User: The target is an LprI family lysozyme inhibitor from Microbulbifer: MKVLWWLVLLLTYSLVGIDYDWNKWQEQCNPEERTQLELNKCAHQQFLLSDSELNDTYKLILRSLRPEQQQQLRAEQGLWLKARDSKCRAQADDEAAGGSIWPMLYELCRASVTQHRTQELRDWKS
The starting binder is an antibody Fv: VH: EVKLEESGGGLVQPGGSMKLSCAASGFAFSPFFMDWVRQSPEKGLEWVAEIADKDFDYAIHYAESVKGRFTVSRDDSKSSVYLQMNSLRAEDTGIYYCSGANSYYWGQGTLVTVSA VL: QVVLTQSPGIMSASPGEKVTITCSASSSVDRMYWFQQKPGTSPKLWIYSTNTLASGVPARFRGSGSGTSYSLTISRMEAEDAATYYCQQYNVDYITFGGGTKLEIK

Folding the sequences together gives this model.
Amino acid sequence: MKVLWWLVLLLTYSLVGIDYDWNKWQEQCNPEERTQLELNKCAHQQFLLSDSELNDTYKLILRSLRPEQQQQLRAEQGLWLKARDSKCRAQADDEAAGGSIWPMLYELCRASVTQHRTQELRDWKS
Amino acid sequence: EVKLEESGGGLVQPGGSMKLSCAASGFAFSPFFMDWVRQSPEKGLEWVAEIADKDFDYAIHYAESVKGRFTVSRDDSKSSVYLQMNSLRAEDTGIYYCSGANSYYWGQGTLVTVSA
Amino acid sequence: QVVLTQSPGIMSASPGEKVTITCSASSSVDRMYWFQQKPGTSPKLWIYSTNTLASGVPARFRGSGSGTSYSLTISRMEAEDAATYYCQQYNVDYITFGGGTKLEIK
């Protein structure tokens, strides 16, 4: 199961990267002091902030490229977006089993993977 | 051959309205940002408006000098972008260019003259 | 918003002379773009992303700079290089141009 094995590795890598994001999570969302509903909303907000930074970065990198390179990056980004949401849904399903924590796990995964992609785009070279 | 072709310019009185059109051909129009840029002897090149593609939810940005008076739009099925200009002022006089793919493609421009 | 100031506004150069046009930004920018415009024509992208020549631009042109200070250099002036040159920066929600430098041949 090569795909599932890589998904586990990405989850583990996300958890390692989340150690740094987990500190921000604790600072910004204060999880010991909030209800699960409040945590789900806070996680969604963290994703929205990460997604906004990604889109800004993506726009600026596209503007630095020739038209044919823009087409290449757009194709790569489109595939990445589909993979992100699918991967994070599978991770949340595996960890939460349909519980009330599911939205928080989904959104934290999306935030973390999105932050990593933003850095990849900053380093993107044609 | 890439081609951007502006139309709709002309003479208009202050306070009047005018709509510019830009038709594109020779490249895949829909995945690119489109811009309007104007030029006058007094100000040189001045960016007017940007309209993004579908990947950016067709986000629109305007120069401060035209906010509230100008409206940019696009029709991907016609490979076209438009600029509706209202409450025109003498300062809006200039050559209006349509620009695509983040300024890689430019039209020849259409002259807008705002004068009594 | 970032203001771009070009210097000089007008200059003349003899054939073969080295030419340098500068663009100063009121705050730091990551990249600068340059356009060439000849009378009666639309602007053409000349140098993008600070230092990469657009297709068909002669190798005698160079772009350089970082932060608030950018330049366009012609190693040896040719008669065909006489034109107005504009610098430009992108931001996420706006674009600004420099005032232009008119380069004339002596």
Where does it sit?

Expert: On a mostly helical surface from target N55 to L81, including a short loop at L65 and R66. Numbering runs sequentially along each chain. Every complex here is a model, and every outcome is predicted from those models rather than measured.

User: What happens with heavy-chain F56->L, N102->S and Y104->D, plus light-chain N91->G?

Expert: F56 rests against target Y58, K59 and L62, N102 against R63, and Y104 against L65, R66 and P67. N91 grazes L60 and R63. Predicted binding is greatly reduced. No reliable pose emerges, and the blame cannot be divided among the substitutions.

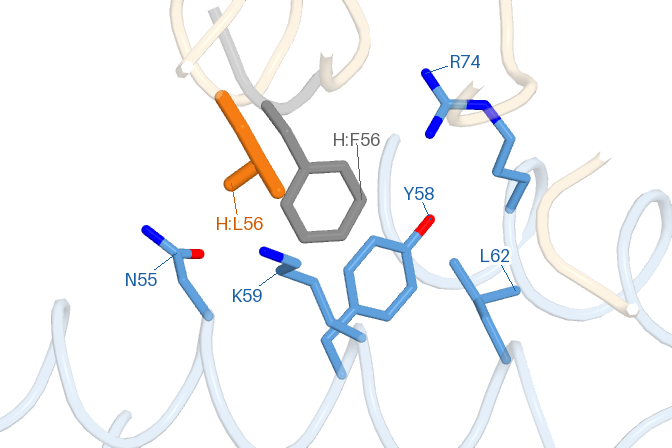
Heavy-chain F56->L near target Y58, K59 and L62, with the old side chain gray, the new one orange and target residues blue. Each close-up shows one of several predicted models, with close polar atoms joined by dashes; the text counts only contacts that most of the models share.

User: And heavy-chain P31->I?

Expert: The proline's backbone hydrogen-bonds to target R74. Predicted binding is essentially unchanged. Isoleucine keeps that bond and adds packing against Q71 and R74, but the starting design remains the current lead.

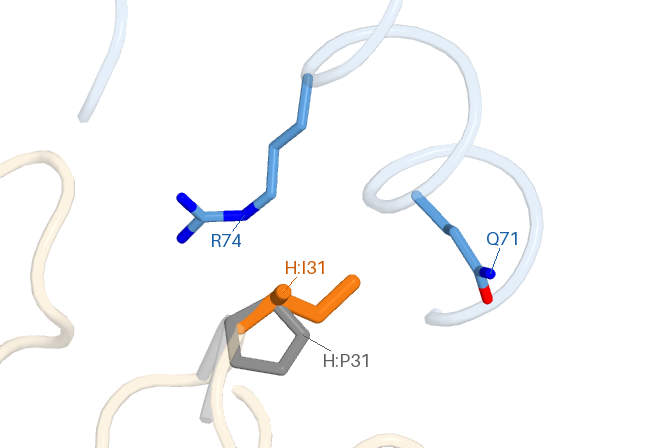
Heavy-chain P31->I beside target Q71 and R74.

User: How about heavy-chain N102->Q with light-chain D93->N?

Expert: N102 lies against target R63, while D93 has no lasting contact. The pair is predicted to improve binding and becomes the current lead. Q102 hydrogen-bonds to the K59 backbone and, through its own backbone, to R63. R63 also trades its salt bridge with heavy-chain E50 for a hydrogen bond with light-chain Q88. N93 makes no steady contact, so glutamine's longer reach is a plausible cause, though neither substitution is isolated.

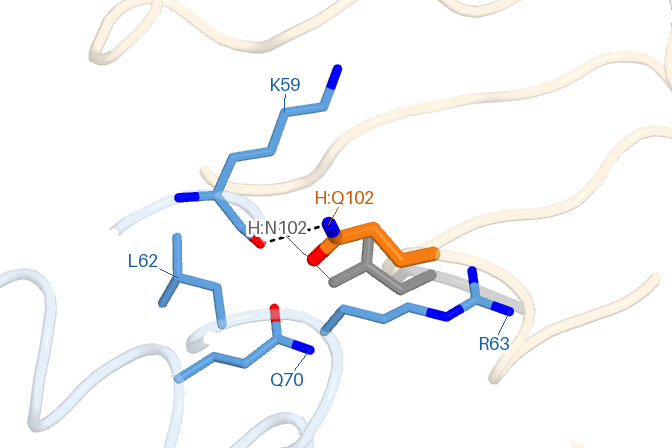
Heavy-chain N102->Q among target K59, L62, R63 and Q70.

User: What does heavy-chain D55->L do?

Expert: D55 forms a salt bridge with target R74. The mutant scores far below the current lead. Leucine packs against R74 and L81, but the bridge goes, as do the heavy-chain contacts of P31 with R74, F56 with L62 and Q102 with K59. In this setting, the new packing apparently cannot cover those losses.

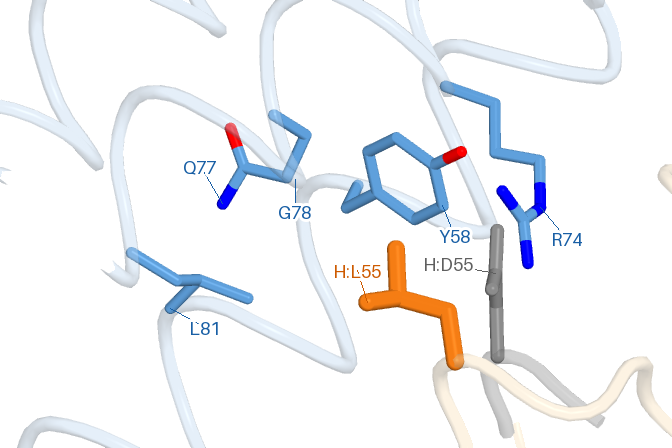
Heavy-chain D55->L near target Y58, R74, Q77 and L81.

User: And heavy-chain Y104->F with light-chain Y90->H?

Expert: Y104 covers target L65, R66 and P67 and hydrogen-bonds to the L65 backbone. Y90 touches K59, L60 and R63. Predicted binding is reduced. F104 keeps the packing but lacks the bond, H90 retains only R63, and heavy-chain Q102 loses its bonds to K59 and R63. Either substitution could be responsible.

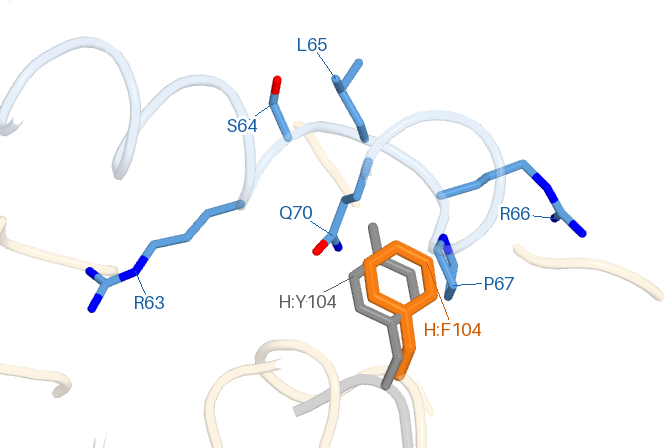
Heavy-chain Y104->F beside target L65, R66 and P67.

User: What about heavy-chain P31->R and S103->R, with light-chain Y48->L and L53->Q?

Expert: P31 and S103 hydrogen-bond to target R74 and R63 respectively, Y48 lies against S64 and R66, and L53 has no stable contact. The set is predicted to be severely damaging. Its pose is uncertain, but adding arginines near an arginine-rich surface may cause repulsion.

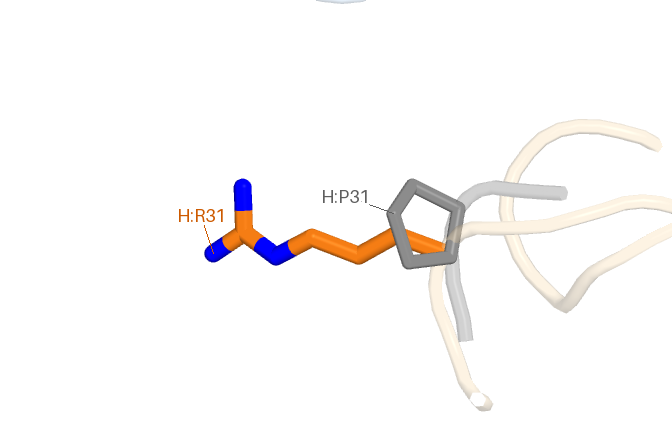
Heavy-chain P31->R overlaid on the current lead's pose, with no target residue close enough to draw.

User: How does heavy-chain Y104->Q fare?

Expert: This replaces the tyrosine that spans target L65, R66 and P67 and bonds to the L65 backbone. It is predicted to impair binding sharply. Glutamine preserves the hydrogen bond but packs only against P67, suggesting that the broad aromatic ring matters more than the bond.

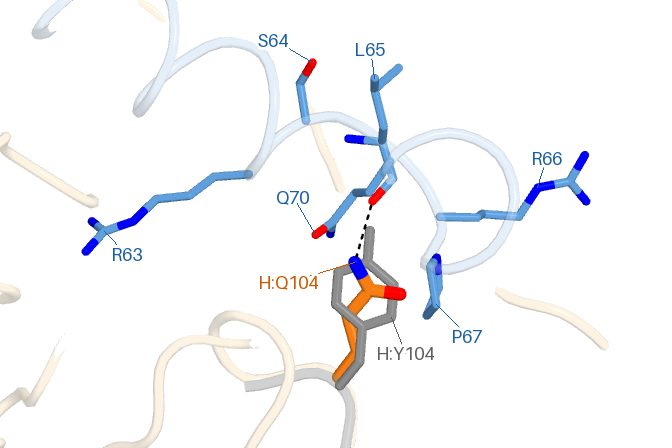
Heavy-chain Y104->Q next to target L65, R66 and P67.

User: And heavy-chain F33->L, D53->N, Y104->P and Y105->S together?

Expert: F33 contacts target K59, D53 forms a salt bridge with R74, Y104 covers the loop, and Y105 touches P67. Predicted binding is heavily reduced. The antibody adopts another pose, with L33 on target D56 and L60 and P104 just brushing Q45. Losing three rings and a charge probably leaves too little to hold the original orientation.

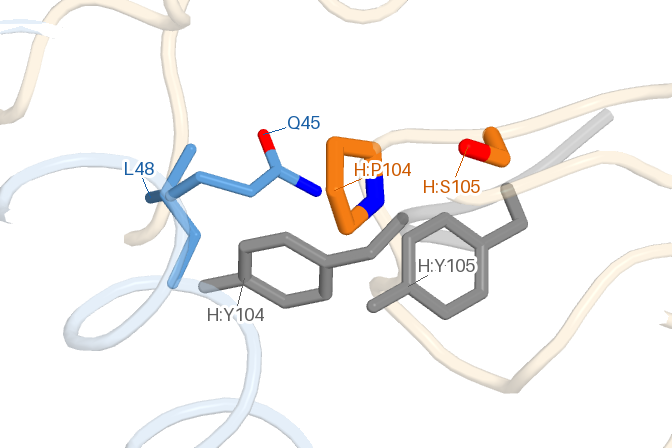
Heavy-chain Y104->P and Y105->S near target Q45 and L48, with the old binder overlaid on the mutant's pose.

User: What about light-chain L53->P and S55->K?

Expert: L53 has no consistent contact, and S55 only skims target R66. Both together are predicted to be tolerated, leaving the current lead in place. Neither new residue engages the target, which likely explains the lack of effect.

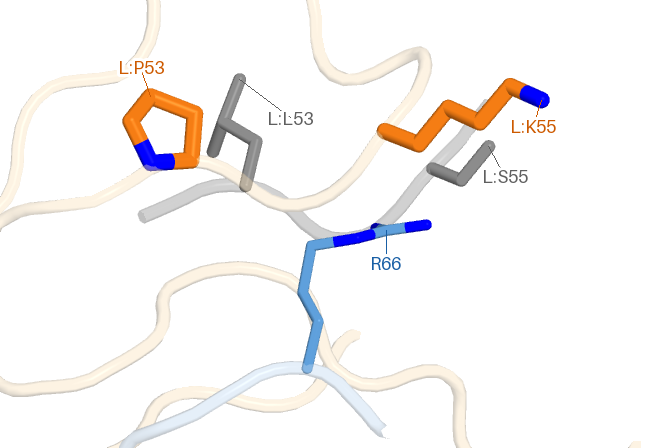
Light-chain L53->P and S55->K near target R66.

User: What does heavy-chain F56->L do alone?

Expert: The phenylalanine sits against target Y58, K59 and L62. This mutant scores far below the current lead. With no dependable pose, the cause is unclear, though this version of the antibody seems to rely on the ring's larger surface.

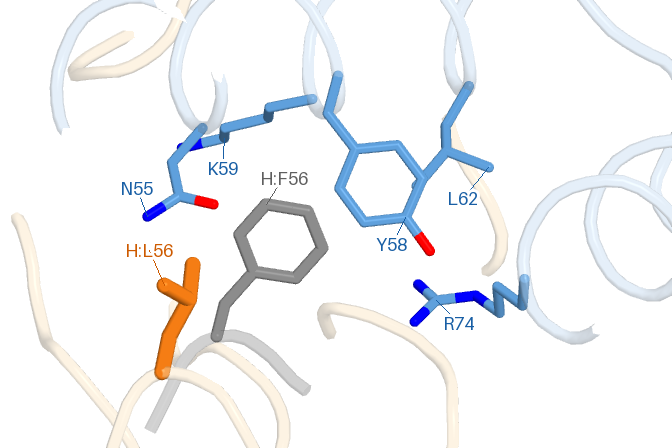
Heavy-chain F56->L overlaid on the current lead's pose, near target Y58, K59 and L62.

User: And light-chain Y33->F?

Expert: Y33 leans on target R63. Predicted binding is about the same, so the substitution is not kept. F33 makes only glancing contact, while R63 exchanges bonds with heavy-chain Q102 and light-chain Q88 for ones with heavy-chain E50 and light-chain N91. Those trades may cancel out.

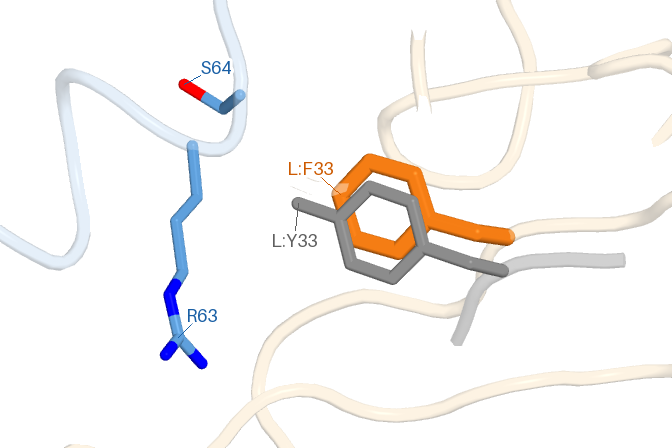
Light-chain Y33->F beside target R63 and S64.

User: How about heavy-chain D53->V and Y105->R, plus light-chain Y33->L and Y48->D?

Expert: D53 pairs with target R74, Y105 touches P67, Y33 touches R63, and Y48 meets S64 and R66. The combination is predicted to be very damaging. No convincing pose forms, perhaps because a salt bridge and three aromatic contacts go at once.

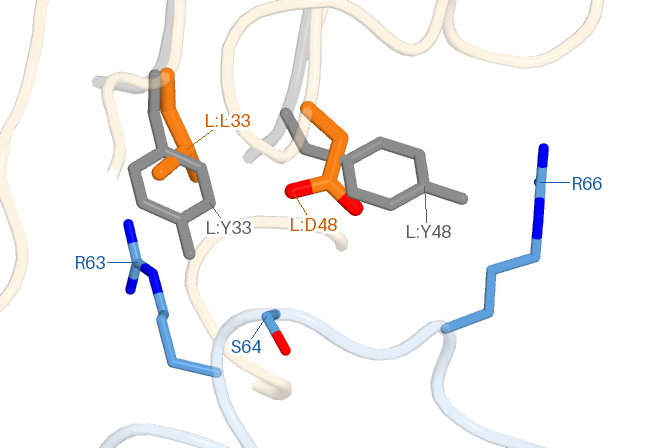
Light-chain Y48->D and Y33->L overlaid on the current lead's pose, near target R63, S64 and R66.

User: What does heavy-chain P31->I do in the current lead?

Expert: Here too, the proline's backbone bonds to target R74. Predicted binding is improved, and this becomes the current lead. Isoleucine keeps the bond and packs against Q71 and R74, which probably helps. It made the same contacts earlier without benefit, so they do not explain the difference.

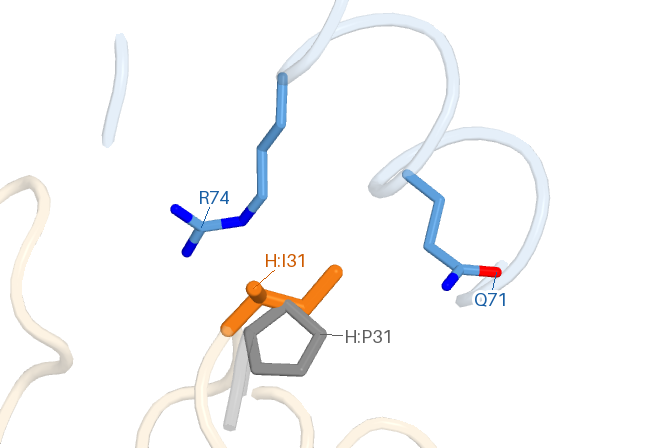
Heavy-chain P31->I next to target Q71 and R74.

User: And heavy-chain I31->W and A101->S, with light-chain S49->T and L53->A?

Expert: I31 contacts target Q71 and R74, and S49 contacts S64. A101 lightly touches P67 and Q70, as L53 does R66. The set is predicted to impair binding badly. Tryptophan may be too bulky, but without a trustworthy pose or separate mutants, that is a guess.

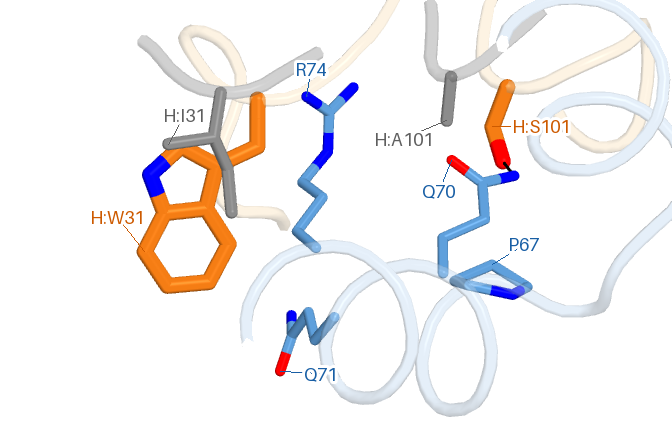
Heavy-chain I31->W and A101->S near target P67, Q70, Q71 and R74.

User: What about heavy-chain D55->L, F56->L and Q102->N, with light-chain Y90->F?

Expert: D55 bridges to target R74, F56 lies on Y58, K59 and L62, Q102 engages K59, L62 and R63, and Y90 touches K59, L60 and R63. The combination is predicted to be advantageous and becomes the current lead.

L55 packs against target Y58, R74, Q77 and L81, and L56 against N55, Y58 and K59. N102 hydrogen-bonds to R63, Q70 and the L62 backbone, while F90 keeps only R63. Heavy-chain F33 now reaches L62, and E50 regains its bridge to R63. Each leucine was strongly unfavorable alone, so they may fit only as neighbors, or only alongside the other two substitutions.

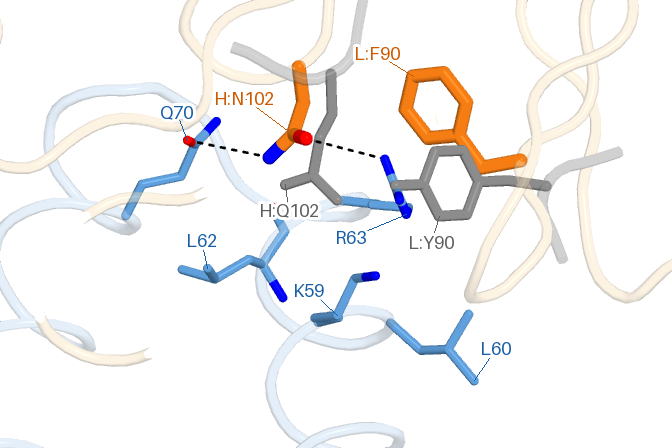
Heavy-chain Q102->N and light-chain Y90->F around target K59, L62, R63 and Q70.

User: And light-chain V92->L?

Expert: V92 packs against target D56, K59 and L60, and its backbone bonds to K59 and R63. Predicted binding is virtually unchanged, so valine stays. Leucine retains the D56 and L60 packing and the K59 bond, which seems to suffice.

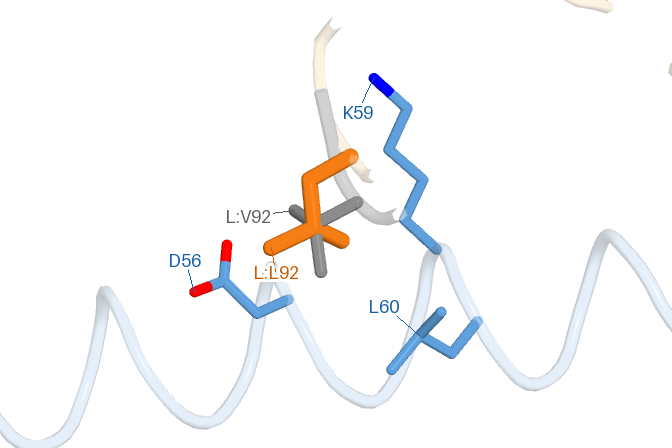
Light-chain V92->L beside target D56, K59 and L60.

User: Which design is best overall, and what does this target want?

Expert: The best carries heavy-chain P31->I, D55->L and F56->L and light-chain Y90->F and D93->N, with heavy-chain 102 back to asparagine. Its modeled interface is confident, and its predicted binding is far above the start's.

Its sequence is: VH: EVKLEESGGGLVQPGGSMKLSCAASGFAFSIFFMDWVRQSPEKGLEWVAEIADKLLDYAIHYAESVKGRFTVSRDDSKSSVYLQMNSLRAEDTGIYYCSGANSYYWGQGTLVTVSA VL: QVVLTQSPGIMSASPGEKVTITCSASSSVDRMYWFQQKPGTSPKLWIYSTNTLASGVPARFRGSGSGTSYSLTISRMEAEDAATYYCQQFNVNYITFGGGTKLEIK

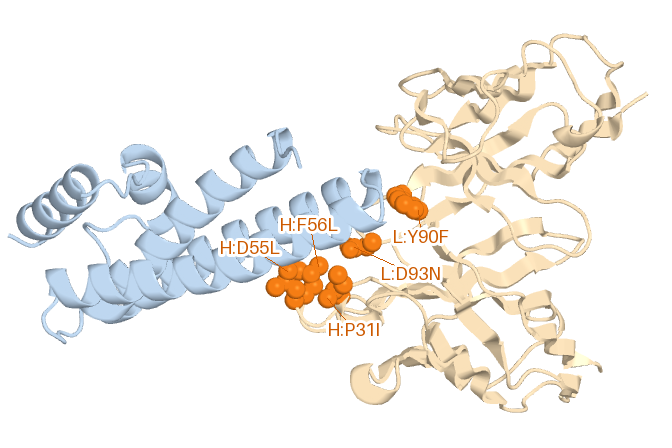
The final complex, with the target pale blue, the binder pale orange and side chains that differ from the start as orange spheres.

The predictions favor acidic partners for the target's basic residues: heavy-chain E50 for K59 and R63, and D53 for R74. They also favor an amide at heavy-chain 102 and light-chain backbone bonds around R63. The stretch from target L65 to P67 suits aromatic rings, above all heavy-chain Y104, supported by heavy-chain F32 and Y105 and light-chain Y48.

Aliphatic side chains suit heavy-chain 31, against target Q71 and R74, and light-chain 92, against L60. Leucines at heavy-chain 55 and 56 cover the patch around target Y58 and L81, but are favored only within their full combination. The predictions argue against introducing either leucine alone, losing the ring at heavy-chain 104, or stripping several aromatic and acidic contacts at once.